The target is acylphosphatase from Ignisphaera aggregans, a small enzyme with this sequence: MKTIKIVLQGVIRGTGFKAYIYLLAKSLRLKGYIMDIDEEKELICVEGDEGQINMFLDSLNKGPPFTLINSVTVSESHESCHTSEFEIYYREF

Its site consists of a helix and the neighboring loops and strand. Facing it is an 89-residue minibinder, which starts as: DRRAERARLKAALSKLVRRMSYRELVRAIKLVKRLYDAFDRYLARGGPARSDDDIEEDLELLLTLNEFKSLLHQRVQKFQRRRRRRRRR

All structures and outcomes here are a model's predictions, plausible but untested by experiment. Each candidate carries a substitution in the binder and is compared with the parent, the best design so far.

Would the Ile55 to Val candidate outcompete the parent for the target? No, it is predicted to lose. Ile55, in the binder's third helix, rests against target Lys26. The shorter valine gives up that contact and only grazes target Leu23, which suggests that reach matters here.

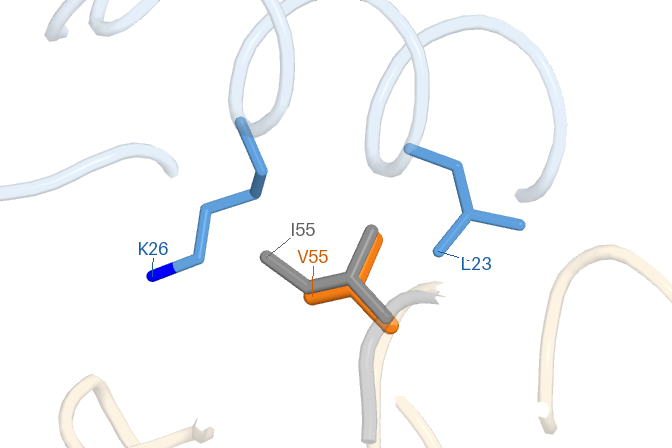
Ile55 to Val, with the old side chain in gray, the new one in orange, and target Leu23 and Lys26 in blue. Only one of the repeated predictions is pictured each time, with dashes for its possible hydrogen bonds; some don't hold up in repeat predictions, and the text doesn't count them.

Is Leu62 to Ala positive, negative or null for predicted affinity? Strongly negative, most likely. Leu62, in the third helix, covers target Ala19, Tyr20 and Leu23. With alanine the binder cannot be placed reliably, probably because a methyl group leaves this hydrophobic patch unfilled.

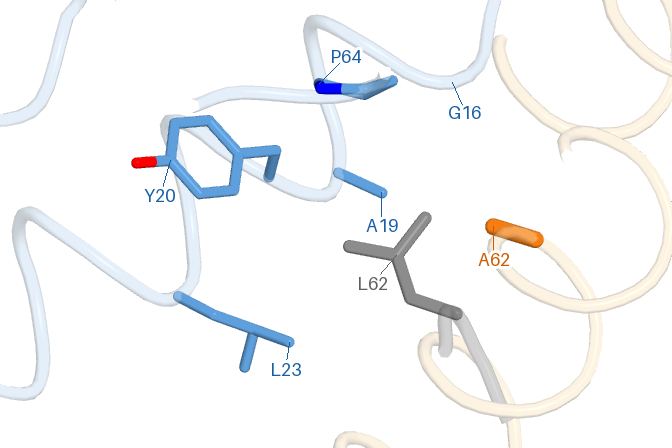
Leu62 to Ala, beside target Ala19, Tyr20 and Leu23.

Does Leu43 to Phe retain, exceed or fall short of the parent's predicted binding? It falls far short. Leu43, in the binder's second helix, nestles against target Ala19, Tyr22 and Ile88. Phenylalanine trades Ile88 for target Leu23, and binder Lys69 loses its hydrogen bonds to the target backbone. The ring may be too bulky to sit here without disturbing other contacts.

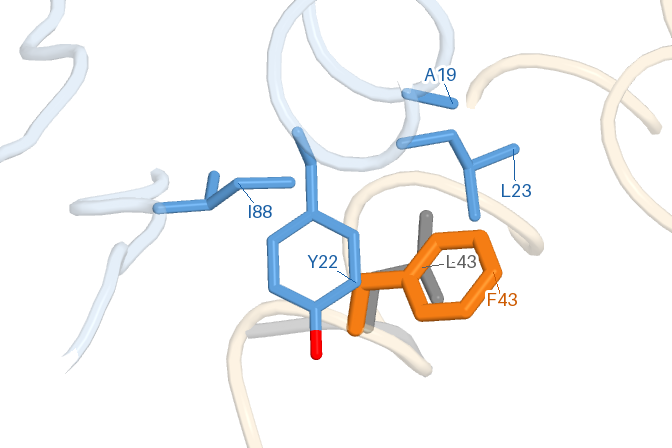
Leu43 to Phe, among target Ala19, Tyr22, Leu23 and Ile88.

Would Tyr36 to Phe outcompete the parent? Plausibly not; they look evenly matched in the model. Either ring at this second-helix position lies along target Gly14, Thr15 and Gly16, and contacts gained and lost elsewhere may balance. The parent keeps its tyrosine.

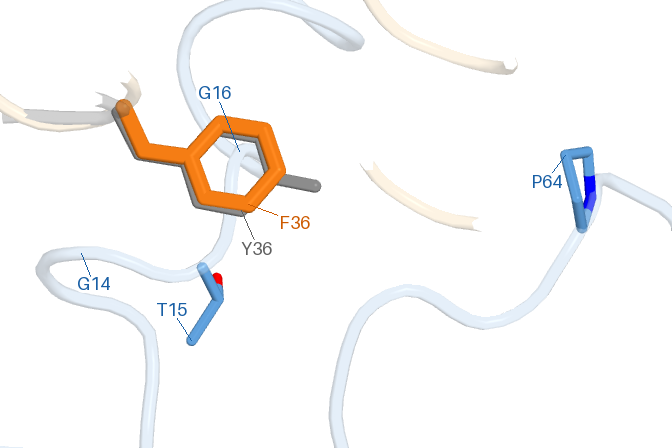
Tyr36 to Phe, alongside target Gly14, Thr15 and Gly16.

How does Asp40 to Glu rate for predicted affinity? Positive, most likely. Asp40, in the second helix, touches target Lys18 and Tyr90, forms a salt bridge with Lys18 and accepts a backbone hydrogen bond from target Ala19. Glutamate keeps these, adding a hydrogen bond to the Lys18 backbone and contact with target Gly16 and Ala19. Its extra methylene probably seats the carboxylate better at the start of the target helix, where exposed backbone NH groups welcome negative charge. This candidate becomes the parent.

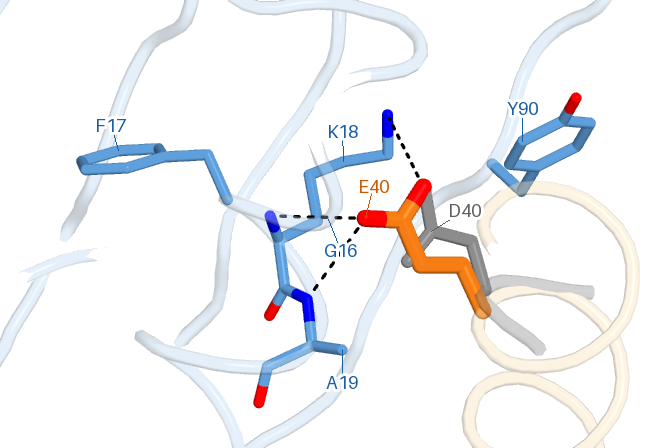
Asp40 to Glu, with target Gly16, Lys18, Ala19 and Tyr90.

Where does Leu43 to Val stand against the parent's modelled binding? Far below it. Leucine reaches target Ala19, Tyr22 and Ile88, whereas valine yields no dependable complex. Shorter and less suited to a helix, it probably cannot span that surface.

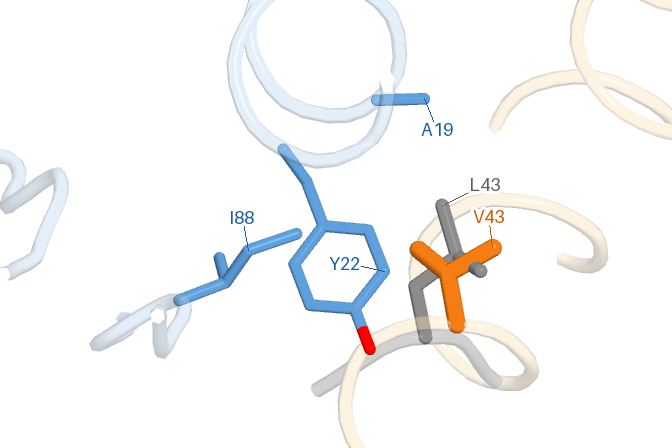
Leu43 to Val, near target Ala19, Tyr22 and Ile88.

Would Phe39 to Glu beat the parent for the target? No, it is expected to lose badly. Phe39, in the second helix, leans on target Ala19, which glutamate hardly reaches, and binder Leu62 also loses target Leu23. A charge seems a poor replacement for a ring in these nonpolar surroundings.

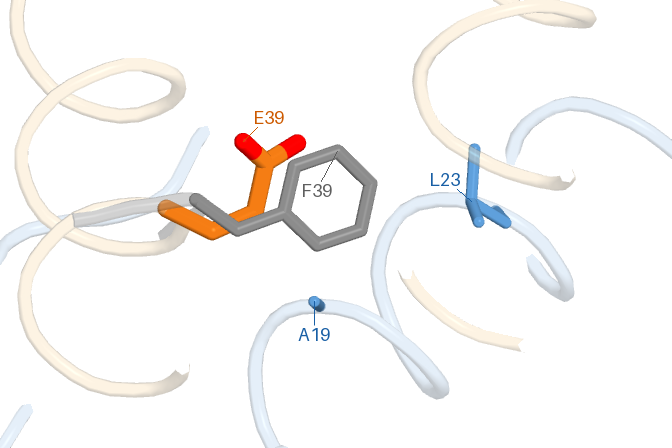
Phe39 to Glu, next to target Ala19 and Leu23.

With Glu40 in the binder, is Tyr36 to Phe positive, negative or null for predicted affinity? Negative, most likely. Tyrosine here touches target Thr15 and Gly16, and phenylalanine adds Gly14. However, binder Glu40, Leu62 and Asn66 lose target Tyr90, Leu23 and Pro64, respectively. A substitution that is neutral in one parent can apparently carry a cost in another.

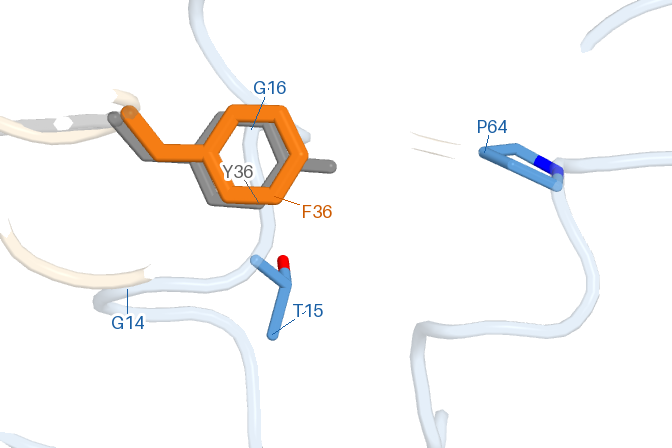
Tyr36 to Phe, with target Gly14, Thr15, Gly16 and Pro64.

Does Ile55 to Leu retain, exceed or fall short of the parent's computed binding? It exceeds it. Both side chains meet target Lys26, so the local contacts do not explain the gain. Elsewhere, binder Lys69 gains a hydrogen bond to the target Thr15 backbone, while binder Arg50 loses its bond to target Tyr22. Leucine's greater preference for helices may help. This candidate, carrying Glu40 and Leu55, becomes the parent.

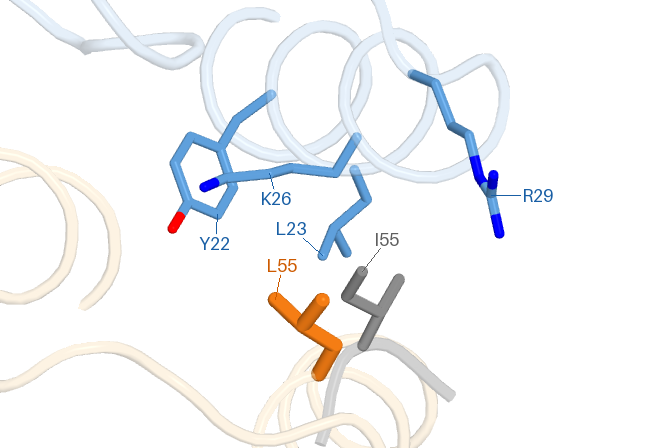
Ile55 to Leu, near target Tyr22, Leu23, Lys26 and Arg29.

Would Lys69 to His outcompete the parent? No, it is predicted to lose by a wide margin. Lys69, in the third helix, lies against target Pro65 and Phe66 and donates hydrogen bonds to the backbone of target Thr15 and Pro65. Histidine keeps only the Phe66 contact, presumably lacking the length to reach those carbonyls.

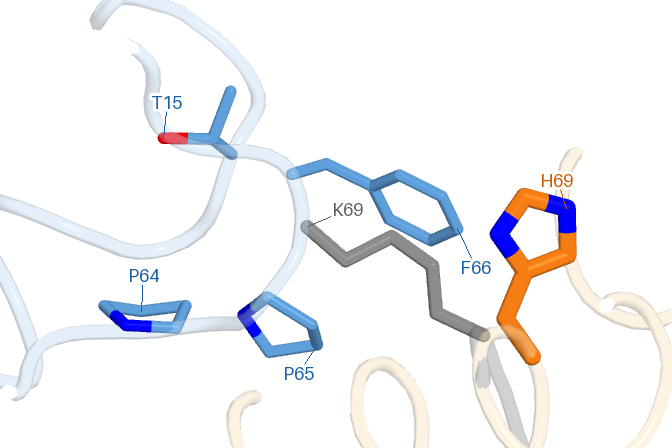
Lys69 to His, beside target Thr15, Pro65 and Phe66.

How does Glu40 to Arg rate for expected affinity? Strongly negative, most likely. In this parent, glutamate pairs with target Lys18 and accepts backbone hydrogen bonds from target Phe17, Lys18 and Ala19. Arginine leaves the binder's placement uncertain. Its side chain cannot accept those bonds and would probably repel the lysine.

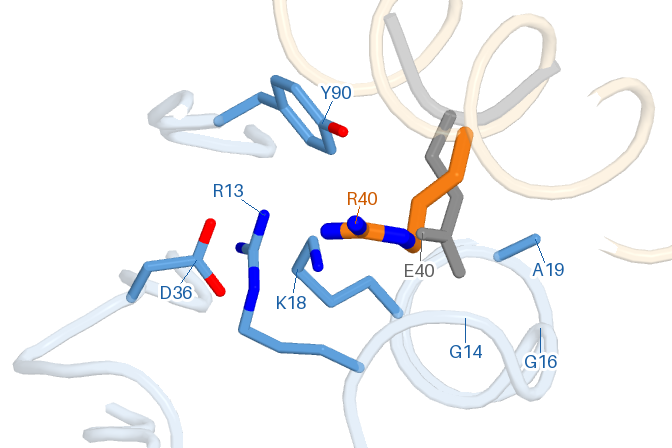
Glu40 to Arg, overlaid on the parent's pose, with target Gly16, Lys18, Ala19 and Tyr90.

Does Tyr36 to His match, surpass or trail the parent's predicted binding? It trails far behind. Tyrosine covers the target loop from Gly14 to Gly16, but histidine gives no trustworthy arrangement. Glycines leave the backbone open to a broad, flat ring, and histidine may be too small and polar to serve.

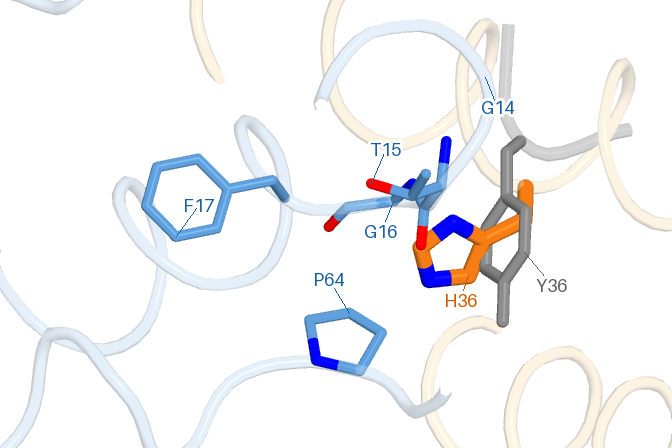
Tyr36 to His, overlaid on the parent's pose, with target Gly14, Thr15 and Gly16.

With Leu55 in the binder, would Leu43 to Val outcompete the parent? No, the model has it losing heavily. Once again, no reliable complex emerges when the leucine touching target Ala19, Tyr22 and Ile88 is replaced. The change at position 55 does not appear to compensate.

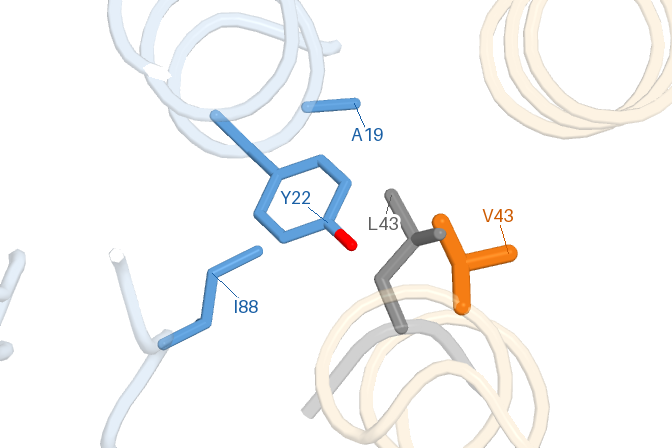
Leu43 to Val, with target Ala19, Tyr22 and Ile88.

Is Ser70 to Ala positive, negative or null for computed affinity? Null, most likely. Ser70, in the third helix, merely brushes target Pro65 and Phe66, and alanine just skims Phe66. The hydroxyl seems to contribute little at this edge of the interface, and the parent is unchanged.

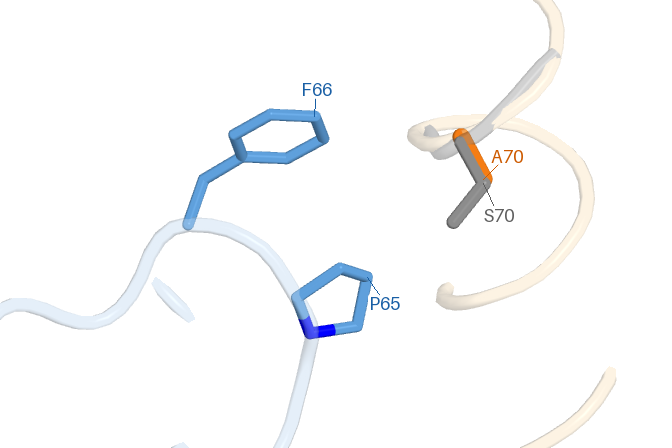
Ser70 to Ala, next to target Pro65 and Phe66.

Does Tyr36 to Glu retain, exceed or fall short of the parent's modelled binding? It falls far short. Without the ring against target Gly14, Thr15 and Gly16, the model cannot settle on a position for the binder. Glutamate offers little flat surface, and its charge is probably costly to bury there.

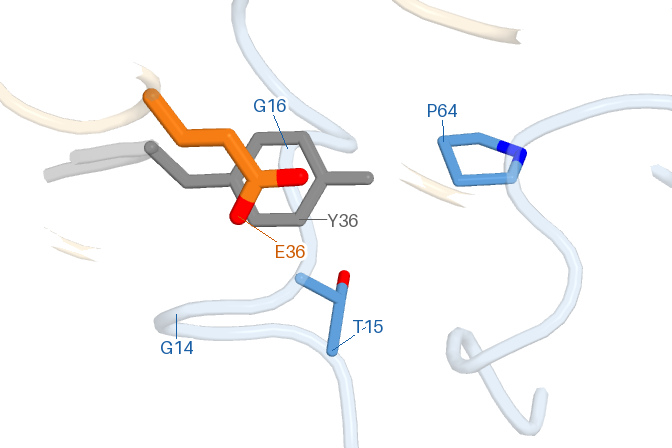
Tyr36 to Glu, beside target Gly14, Thr15 and Gly16.

Would Leu62 to Met beat the parent for the target? No, it is predicted to fare far worse. Methionine keeps leucine's contacts with target Ala19, Tyr20 and Leu23 and adds Pro64, although binder Lys69 loses its hydrogen bond to target Thr15. These changes hardly explain so large a drop; leucine's compact, branched shape may simply fit better.

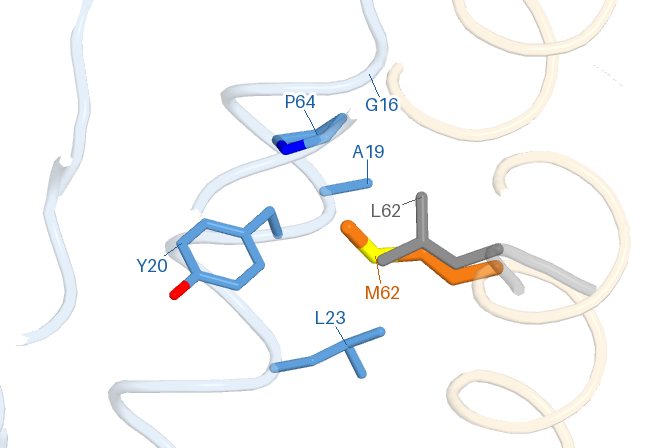
Leu62 to Met, among target Ala19, Tyr20, Leu23 and Pro64.

How does Leu55 to Phe rate for predicted affinity? Strongly negative, most likely. The ring meets target Tyr22 instead of Lys26, and the binder shifts. Despite new contacts elsewhere, binder Tyr36 no longer lies against target Thr15 and Gly16, and binder Phe39 leaves target Ala19. The added bulk seems incompatible with the parent's fit.

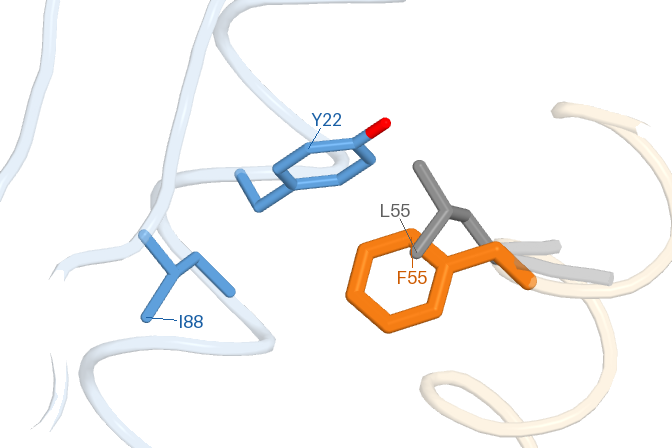
Leu55 to Phe, with the parent overlaid on the new pose, near target Tyr22 and Ile88.

Would Tyr36 to Gln outcompete the parent? No, it is expected to lose by a long way. Tyrosine spans target Gly14, Thr15 and Gly16, while glutamine touches only Gly16. Since even an uncharged replacement fares poorly, the large aromatic face is probably what matters.

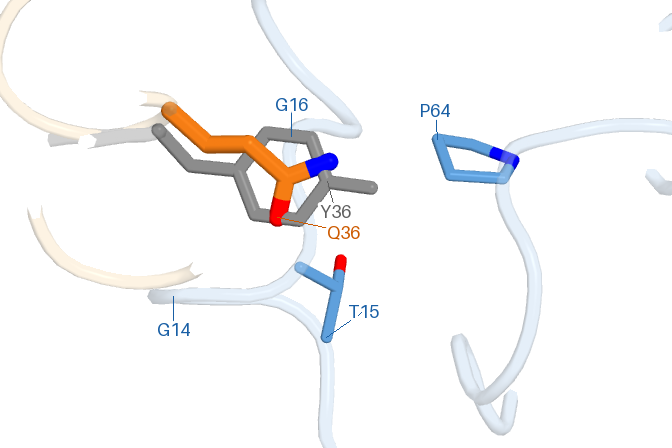
Tyr36 to Gln, alongside target Gly14, Thr15 and Gly16.

Is Glu40 to Pro positive, negative or null for modelled affinity? Strongly negative, most likely. No convincing bound structure results. Proline has no carboxylate for the salt bridge to target Lys18 or the hydrogen bonds to the nearby backbone, and it may also kink the binder's second helix.

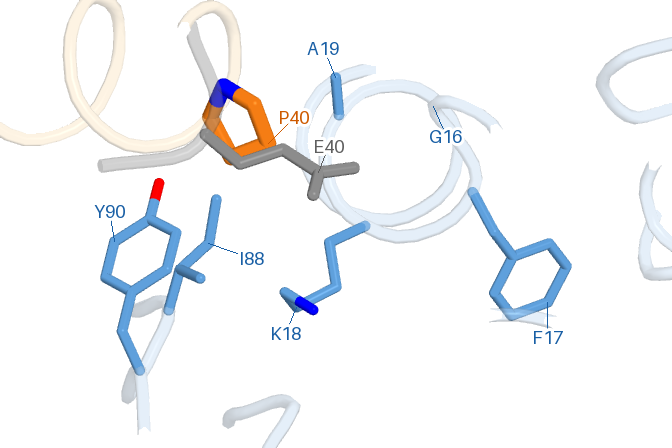
Glu40 to Pro, with target Phe17, Lys18, Ala19 and Tyr90.

The best design overall combines Asp40 to Glu with Ile55 to Leu. It is predicted to bind better than the starting design, and its interface is modelled with confidence. Its sequence is: DRRAERARLKAALSKLVRRMSYRELVRAIKLVKRLYDAFERYLARGGPARSDDDLEEDLELLLTLNEFKSLLHQRVQKFQRRRRRRRRR

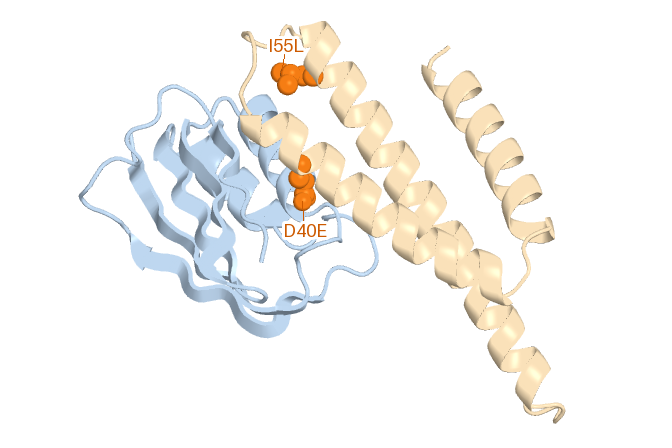
The final complex, with the target in pale blue, the binder in pale orange, and binder Glu40 and Leu55 as orange spheres.

Against this target, the predictions favor an acidic anchor flanked by closely fitted hydrophobic side chains. On the binder's second helix, position 40 does best with glutamate, which reaches target Lys18 and the backbone at the start of the target helix. Position 36 calls for a large aromatic ring, preferably tyrosine, over the target's glycine-rich loop, while binder Phe39 and Leu43 cover the surface around target Ala19. On the third helix, the predictions favor leucine at 55 against target Lys26, leucine at 62 against target Ala19, Tyr20 and Leu23, and lysine at 69 to reach the target's loop carbonyls. Position 70 accepts serine or alanine.

They argue against arginine or proline at binder position 40, smaller polar residues at 36, glutamate at 39 and histidine at 69. At 43, 55 and 62, hydrophobicity alone appears insufficient: the smaller, bulkier or more flexible side chains tried there are all predicted to bind less well than leucine.